Client: A lone tryptophan stands out in this site on the polysaccharide biosynthesis domain-containing protein from Rhodosorus marinus. The target sequence is: MGSGKGGIIRGNAKKMADMENYENAEGLEMSWATEAMGFADRHWDLLTGLQDAKKMKVTSADAELYAAFRAAFPDLNVNVIDEEQMKSKEGKAKWRAFLDGFVKRYVEDDFNFGTLLRVDSSGKYEESNTTLVPRGQFYVIEIARNLEGFNVEL

The starting design is a 67-residue minibinder: MSRRPGSFMPDEGRSPEVQRINARFRRDMARASARGEGIDAVEAIMLARIRLMNRADAREEARRARQ

Here is the predicted structure of the unmutated complex.
């Protein structure tokens, strides 16, 4: 039990630790949330402007990240995210190990930033279809969505 | 400081409605910060902006459909 807030997700406790470093410097709290919101706006603009989502680049290392992701998570459903699976003790541990051991190498400075992710890839960013995840997790999921054809027709 | 993540939410070139939505978001975040509210309040403010932006998009689409 890491948090004093009760009912707060353990994954959020780690993200809260990163974000609470911003919280101790006034103005920086505003910066991270504004940046996350703007990042989601830009991502949506790119998705809705694409003719071929399979060719969209999310990082400079998409191919390497995708190969590593599917080696680690061969059956994980990226079309519609199962939040319970990601929140379980087992799922959190596996994601932590993967992010720290692989994704950090390719996305060093922002892999822990709070990032908005659509739960169902067929939908838009909306209140019932949006969750907050680490940036590294967003990268590998959205790369997989692009390459596996789930971001077509947006 | 050309590519800070926060710069991704500019008012430049945006409609007055979007500018008002962005101003509300900034005000709500400032109030939450001043009150010492945690991540749940921040997330709620972010989701509210998403809702308002979607309403703005729907109005623009309806307007274009009448042309």
């Amino acid at each position: 039990m890491g948090s004093g807030k009760g009912g707060i997700i353990r994954g959020n406790a780690k993200k809260m630790a990163d974000m609470e470093n911003y919280e101790n410097a006034e103005g920086l709290e505003m910066s991270w949330a504004t940046e996350a919101m703007g990042f989601a706006d830009r991502h949506w603009d790119l998705l809705t402007g694409l003719q071929d989502a399979k060719k969209m680049k999310v990082t400079s290392a998409d191919a390497e990240l995708y190969a590593a992701f599917r080696a680690a998570f061969p059956d994980l459903n990226v079309n519609v995210i199962d939040e319970e699976q990601m929140k379980s003790k087992e799922g959190k541990a596996k994601w932590r190990a993967f992010l720290d051991g692989f994704v950090k190498r390719y996305v060093e400075d922002d892999f822990n930033f709070g990032t908005l992710l659509r739960v169902d890839s067929s939908g838009k960013y909306e209140e019932s279809n949006t969750t907050l995840v680490p940036r590294g997790q967003f990268y590998v999921i959205e790369i997989a969505r692009n390459l596996e054809g789930f971001n077509v027709e947006l | 400081m050309s590519r800070r993540p926060g710069s991704f939410m500019p008012d430049e070139g945006r409609s007055p409605e979007v500018q008002r939505i962005n101003a509300r978001f900034r005000r709500d975040m400032a109030r939450a910060s001043a009150r010492g509210e945690g991540i749940d309040a921040v997330e709620a403010i972010m989701l509210a902006r998403i809702r308002l932006m979607n309403r703005a998009d729907a109005r623009e689409e309806a307007r274009r459909a009448r042309q």

What holds them together?

Consultant: Every structure and binding outcome here is a computed prediction, not a measurement. The tryptophan is the target's Trp32, which shares a helix with Ala33 and Met37. The binder's first helix lays Phe25 and Met29 against that surface, while its second contributes Ile39, Val42, Met46 and Ile50. Each trial alters the parent sequence, meaning the best binder so far.

Client: Does Phe25→Val + Glu43→Gln sacrifice binding strength?

Consultant: Yes, predicted strength falls sharply, and no reliable pose emerges. Phe25 rests on the target's Ala33 and Met37, while Glu43, in the second helix, only grazes target Leu132. Valine may be too small to replace the ring, but the two changes cannot be separated here.

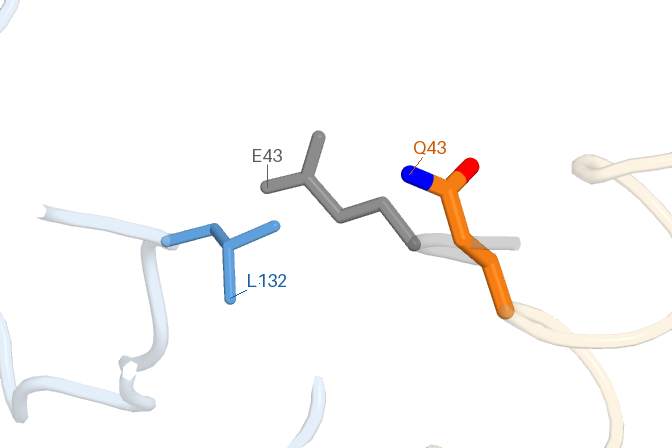
Glu43→Gln near target Leu132, with the old side chain gray, the new one orange and target residues blue. Dashes in these pictures mark polar contacts in a single prediction; the discussion ignores those that don't recur across predictions.

Client: Does Gly38→Ala + Arg51→Lys help or hurt?

Consultant: It hurts badly in the prediction, leaving the binder's placement uncertain. Gly38, in the loop between the helices, has no lasting target contact; Arg51 forms a salt bridge with target Glu127. Alanine restricts the backbone and lysine has less reach, so either could matter.

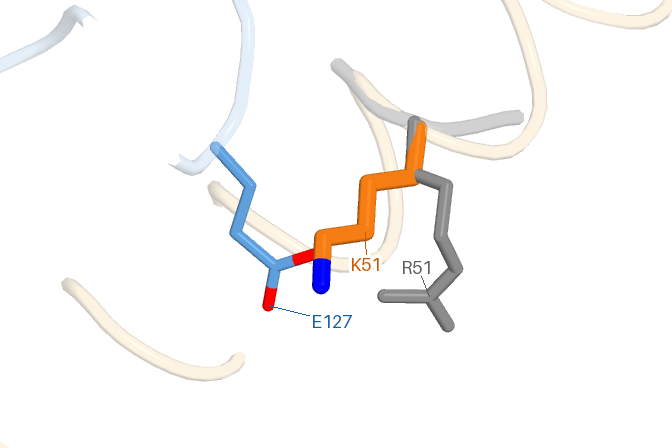
Arg51→Lys near target Glu127, with the variant overlaid on the earlier pose.

Client: Is Glu43→Ala a gain-of-affinity substitution?

Consultant: Yes, predicted affinity improves, making this the parent sequence. Alanine trades the faint Leu132 contact for packing on target Ile9. The binder shifts, losing some contacts, but its Met1 gains the target's His43, Leu46 and Val58. A small, uncharged side chain probably allows a better seating.

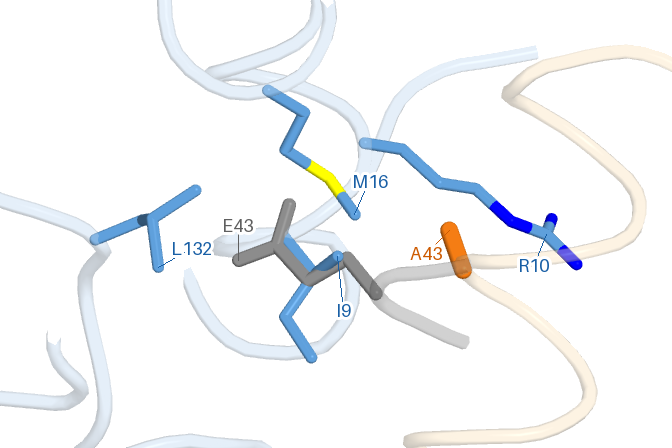
Glu43→Ala with target Ile9, Arg10, Met16 and Leu132.

Client: Does Met9→Leu + Asp57→Asn sacrifice binding strength?

Consultant: No, modelled strength improves, and both changes carry forward. In the binder's opening loop, methionine touches the target's Thr34 and Gly38; leucine touches Thr34 and the more hydrophobic Met37. Position 57 just brushes target Trp44 either way. Leucine is the more visible explanation, though removing a charge could also contribute.

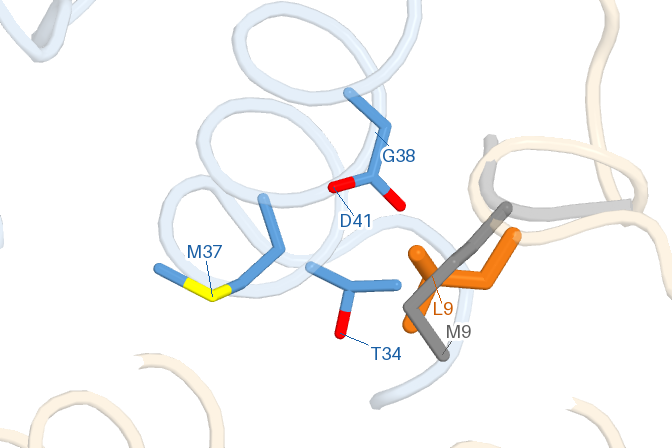
Met9→Leu with target Thr34, Met37, Gly38 and Asp41.

Client: Does Phe25→Ile help or hurt?

Consultant: It hurts, with a large predicted loss and no dependable pose. In this parent sequence, Phe25 covers the target's Thr34 and Met37. Isoleucine is also hydrophobic, so the ring's size and flat shape appear to matter, consistent with the earlier valine result.

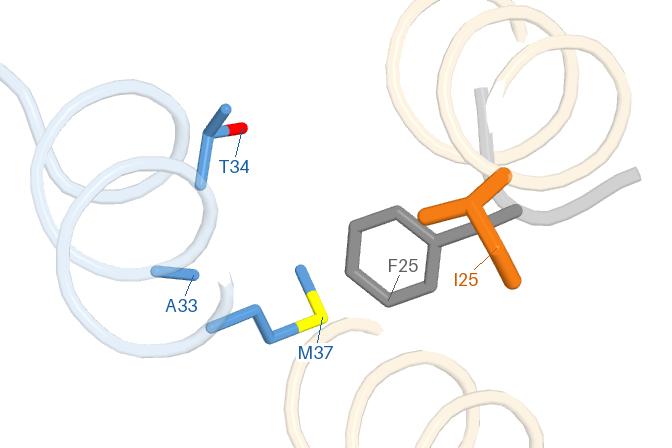
Phe25→Ile with target Ala33, Thr34 and Met37.

Client: Is Met29→Phe + Asp40→Ala a gain-of-affinity combination?

Consultant: No, it greatly reduces predicted affinity, and the complex is unresolved. Met29 now only skims target Ala33, and Asp40 has no regular partner. A ring might crowd the interface, or removing aspartate might unsettle the start of the second helix.

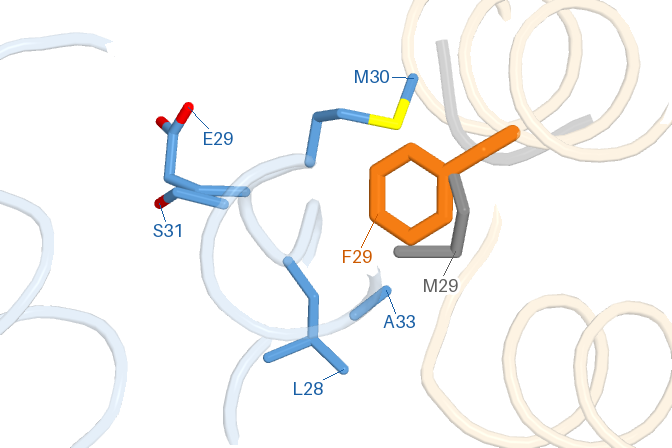
Met29→Phe with target Leu28, Glu29, Met30, Ser31 and Ala33.

Client: Does Ala30→Pro sacrifice binding strength?

Consultant: Yes, computed strength drops. Alanine makes no consistent target contact, and proline hardly reaches target Met30. Proline lacks the backbone hydrogen needed for helical bonding, so it probably strains the first helix for little return.

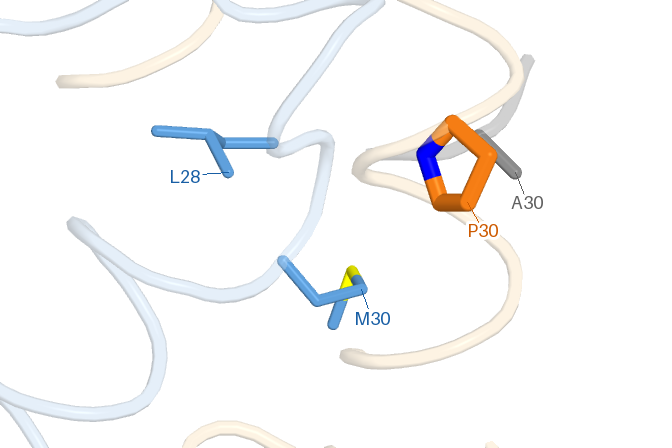
Ala30→Pro with target Leu28 and Met30.

Client: Does Asp40→Glu help or hurt?

Consultant: It helps predicted binding and joins the parent sequence. Where aspartate has no partner, glutamate packs against the target's Lys14 and Ala17 and forms a salt bridge with that lysine. The extra methylene seems to supply the reach. The pose also shifts, bringing binder Met29 onto target Ala33 and binder Ala43 onto target Ala13.

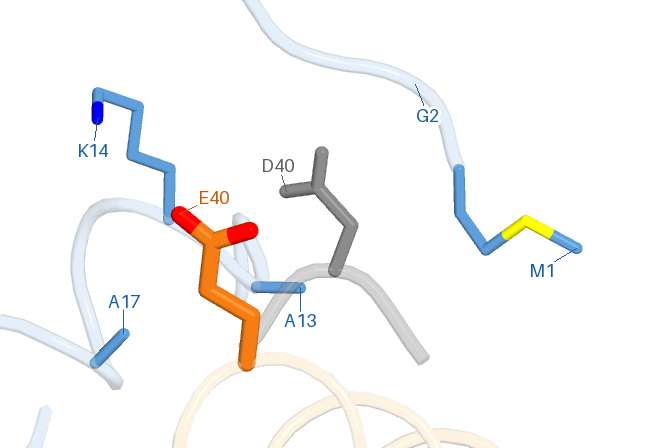
Asp40→Glu with target Ala13, Lys14 and Ala17.

Client: Is Met29→Val + Ser33→Ile + Gly38→Lys a gain-of-affinity combination?

Consultant: Yes, modelled affinity improves, and all three carry forward. Valine keeps methionine's contacts with the target's Met30 and Ala33. A helical turn along, serine touches only target Met30, whereas isoleucine also reaches target Glu29. Lysine, like glycine, stays clear of the target. Broader nonpolar packing is plausible, but no single change can take the credit.

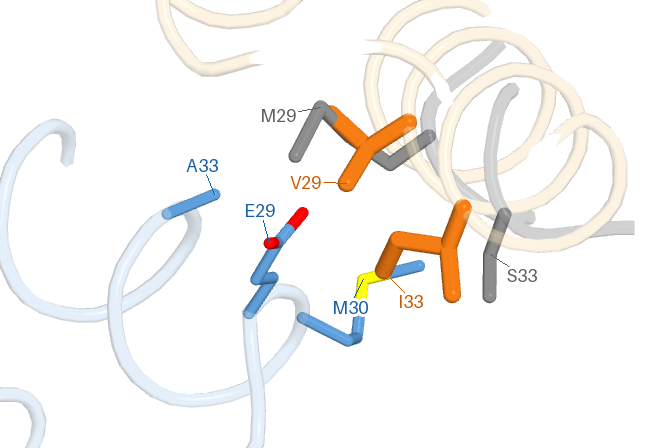
Met29→Val and Ser33→Ile with target Glu29, Met30 and Ala33.

Client: Does Ala43→Glu sacrifice binding strength?

Consultant: Yes, strength is expected to fall. Alanine sits against the target's Ala13 and Met16. Glutamate instead forms a salt bridge with target Lys87 and hydrogen bonds to target Thr131 and the Leu132 backbone. However, the binder moves, and its Ile33 loses the target's Glu29 and Met30. The new polar bonds apparently do not repay the disrupted packing.

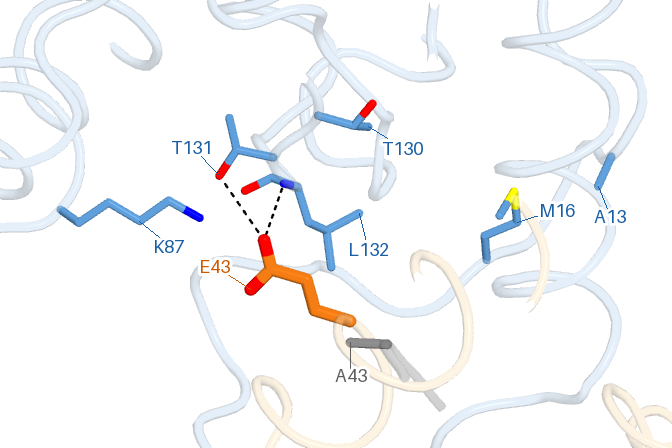
Ala43→Glu with target Ala13, Met16, Lys87, Thr130, Thr131 and Leu132.

Client: Does Phe8→Trp + Lys38→Gly help or hurt?

Consultant: It helps in the prediction, giving a new parent sequence. Phenylalanine only grazes the target's Thr34 and Gly38, while tryptophan spreads across its Glu35, Gly38 and Phe39. The binder's restored glycine lightly meets target Leu28, and its Ser2 gains a backbone hydrogen bond with target Val58. The larger ring may anchor the opening loop, though glycine could share the credit.

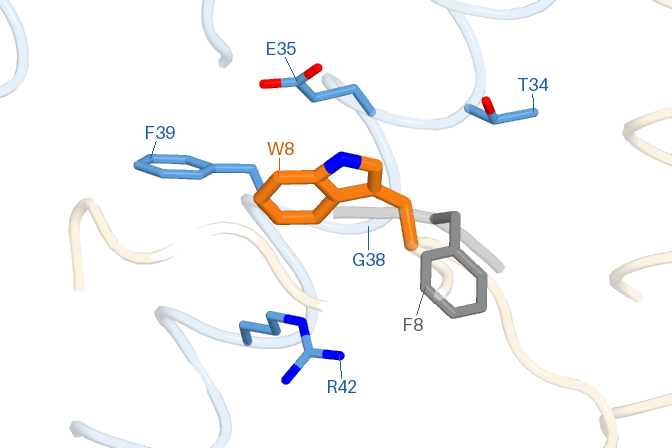
Phe8→Trp with target Thr34, Glu35, Gly38, Phe39 and Arg42.

Client: Is Trp8→Phe + Glu40→Asp + Met46→Ile a gain-of-affinity combination?

Consultant: No, predicted affinity plunges, with no trustworthy pose. Two changes undo features of earlier gains. The third replaces Met46, which nestles among the target's Trp32, Ala33, Met37 and Leu116. Branched isoleucine may fit there less well than flexible methionine, but its share is unknown.

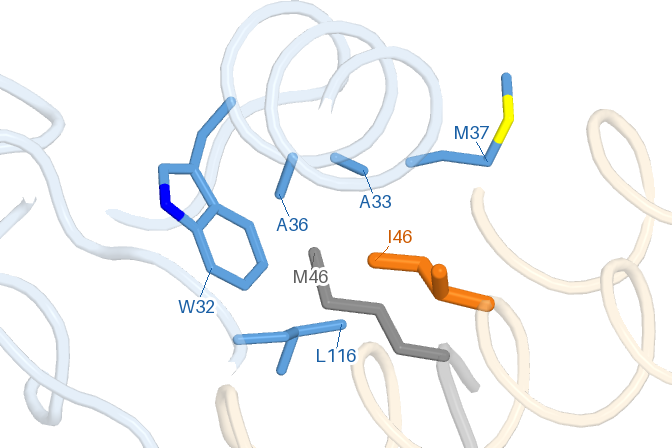
Met46→Ile with target Trp32, Ala33, Ala36, Met37 and Leu116.

Client: Does Trp8→Lys + Met46→Leu + Ile50→Tyr sacrifice binding strength?

Consultant: Yes, modelled strength suffers heavily. Lysine holds none of tryptophan's contacts, and leucine loses the target's Trp32 and Ala33. Ile50 packs on the target's Met37, Tyr125 and Glu126; tyrosine keeps Tyr125 and hydrogen bonds to target Asp41 and the Met37 backbone. The pose shifts, and the opening loop releases the target's Val58 and Glu35. Those losses probably outweigh the new bonds.

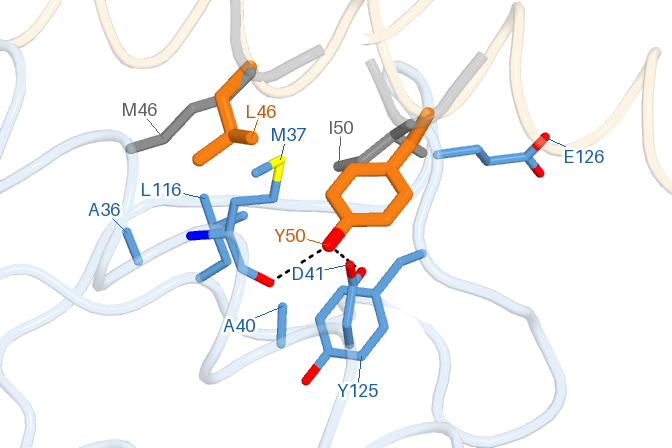
Ile50→Tyr and Met46→Leu with target Met37, Ala40, Asp41, Leu116, Tyr125 and Glu126.

Client: Does Ile50→Met help or hurt?

Consultant: It hurts predicted binding. Methionine gains the target's Leu116 and Thr130 but gives up Met37. Further away, binder Ser2 loses its bond to target Val58, and binder Arg4 its salt bridge with target Glu35. Compact isoleucine may hold the binder in better register.

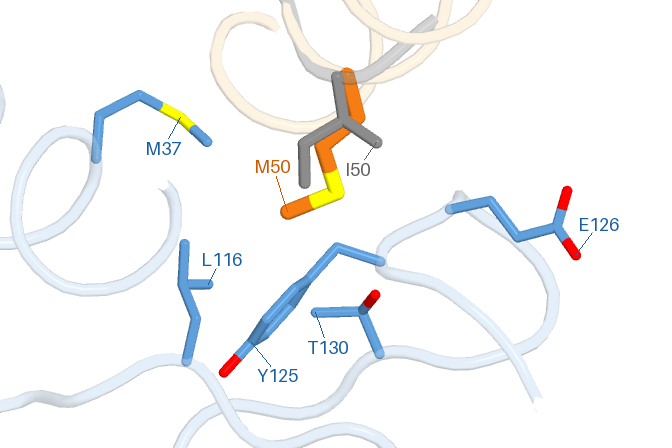
Ile50→Met with target Met37, Leu116, Tyr125, Glu126 and Thr130.

Client: Is Ser2→Lys + Phe25→Tyr + Val29→Trp a gain-of-affinity combination?

Consultant: No, computed affinity is far lower, and no convincing pose appears. Ser2 bonds through its backbone, which lysine could in principle do too. Phe25 and Val29 both lie against target Ala33, so an added hydroxyl and a bulky ring may overcrowd that patch. None is tested alone.

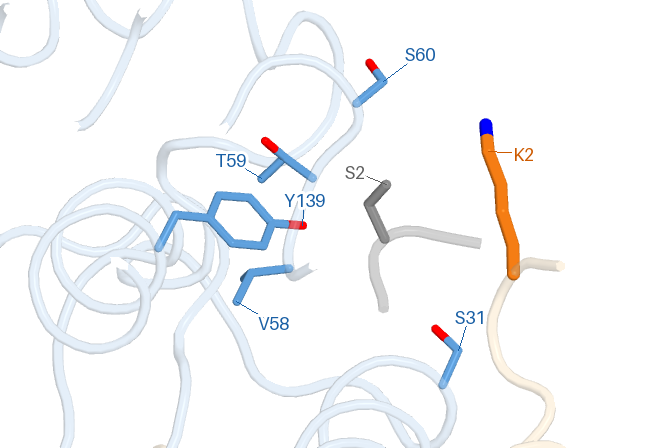
Ser2→Lys with target Val58, Thr59 and Ser60, the variant overlaid on the earlier pose.

Client: Does Arg51→Lys sacrifice binding strength?

Consultant: No, predicted strength is roughly preserved, and the parent sequence stays. Lysine loses arginine's salt bridge with target Glu127, so that bridge seems dispensable here. This casts suspicion on Gly38→Ala in the earlier pairing, but the parent sequence differs and lysine is tolerated at binder position 38, so that loss remains unexplained.

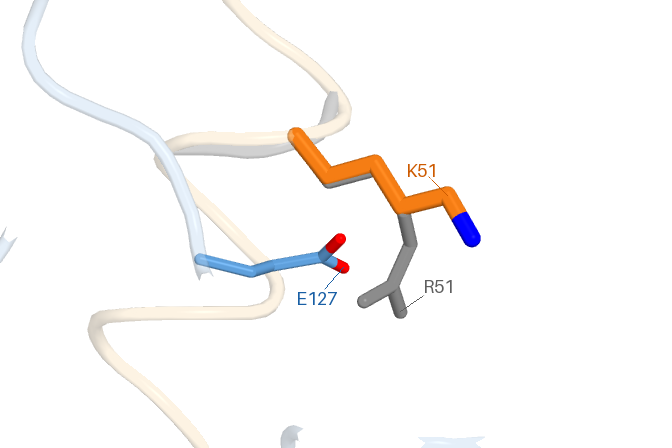
Arg51→Lys near target Glu127.

Client: Which design comes out best?

Consultant: The one from the Phe8→Trp + Lys38→Gly trial, with a confidently modelled interface and far better predicted binding than the start. It carries Phe8→Trp + Met9→Leu + Met29→Val + Ser33→Ile + Asp40→Glu + Glu43→Ala + Asp57→Asn, and reads: MSRRPGSWLPDEGRSPEVQRINARFRRDVARAIARGEGIEAVAAIMLARIRLMNRANAREEARRARQ

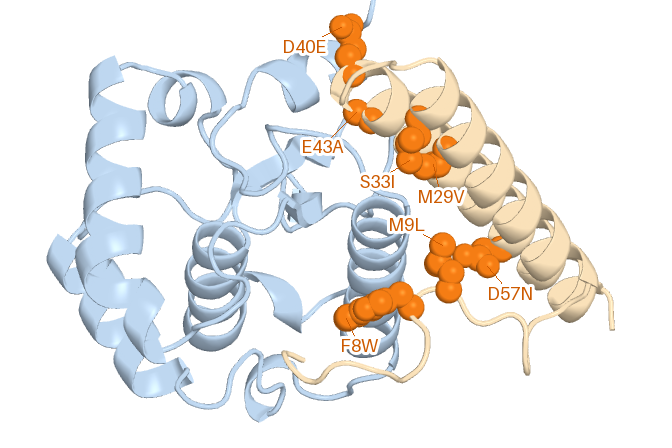
The final complex, with the target pale blue, the binder pale orange and side chains that differ from the start as orange spheres.

Client: What does this target want from a binder?

Consultant: The predictions favor nonpolar coverage of the target helix bearing Trp32 and Met37. On the binder, that means phenylalanine at 25, compact isoleucine at 50 and probably flexible methionine at 46, supported by Ile39 and Val42. Position 43 does best small and uncharged, while 40 benefits from glutamate's reach toward target Lys14, although their salt bridge is absent from the final model. Trp8, Leu9, Val29 and Ile33 are favored too, on evidence from combined changes.

The predictions disfavor smaller branched residues at 25, proline at 30, glutamate at 43 and, less certainly, aromatic rings at 29. They also argue against new polar bonds that come at the cost of existing packing or the opening loop's hold on the target.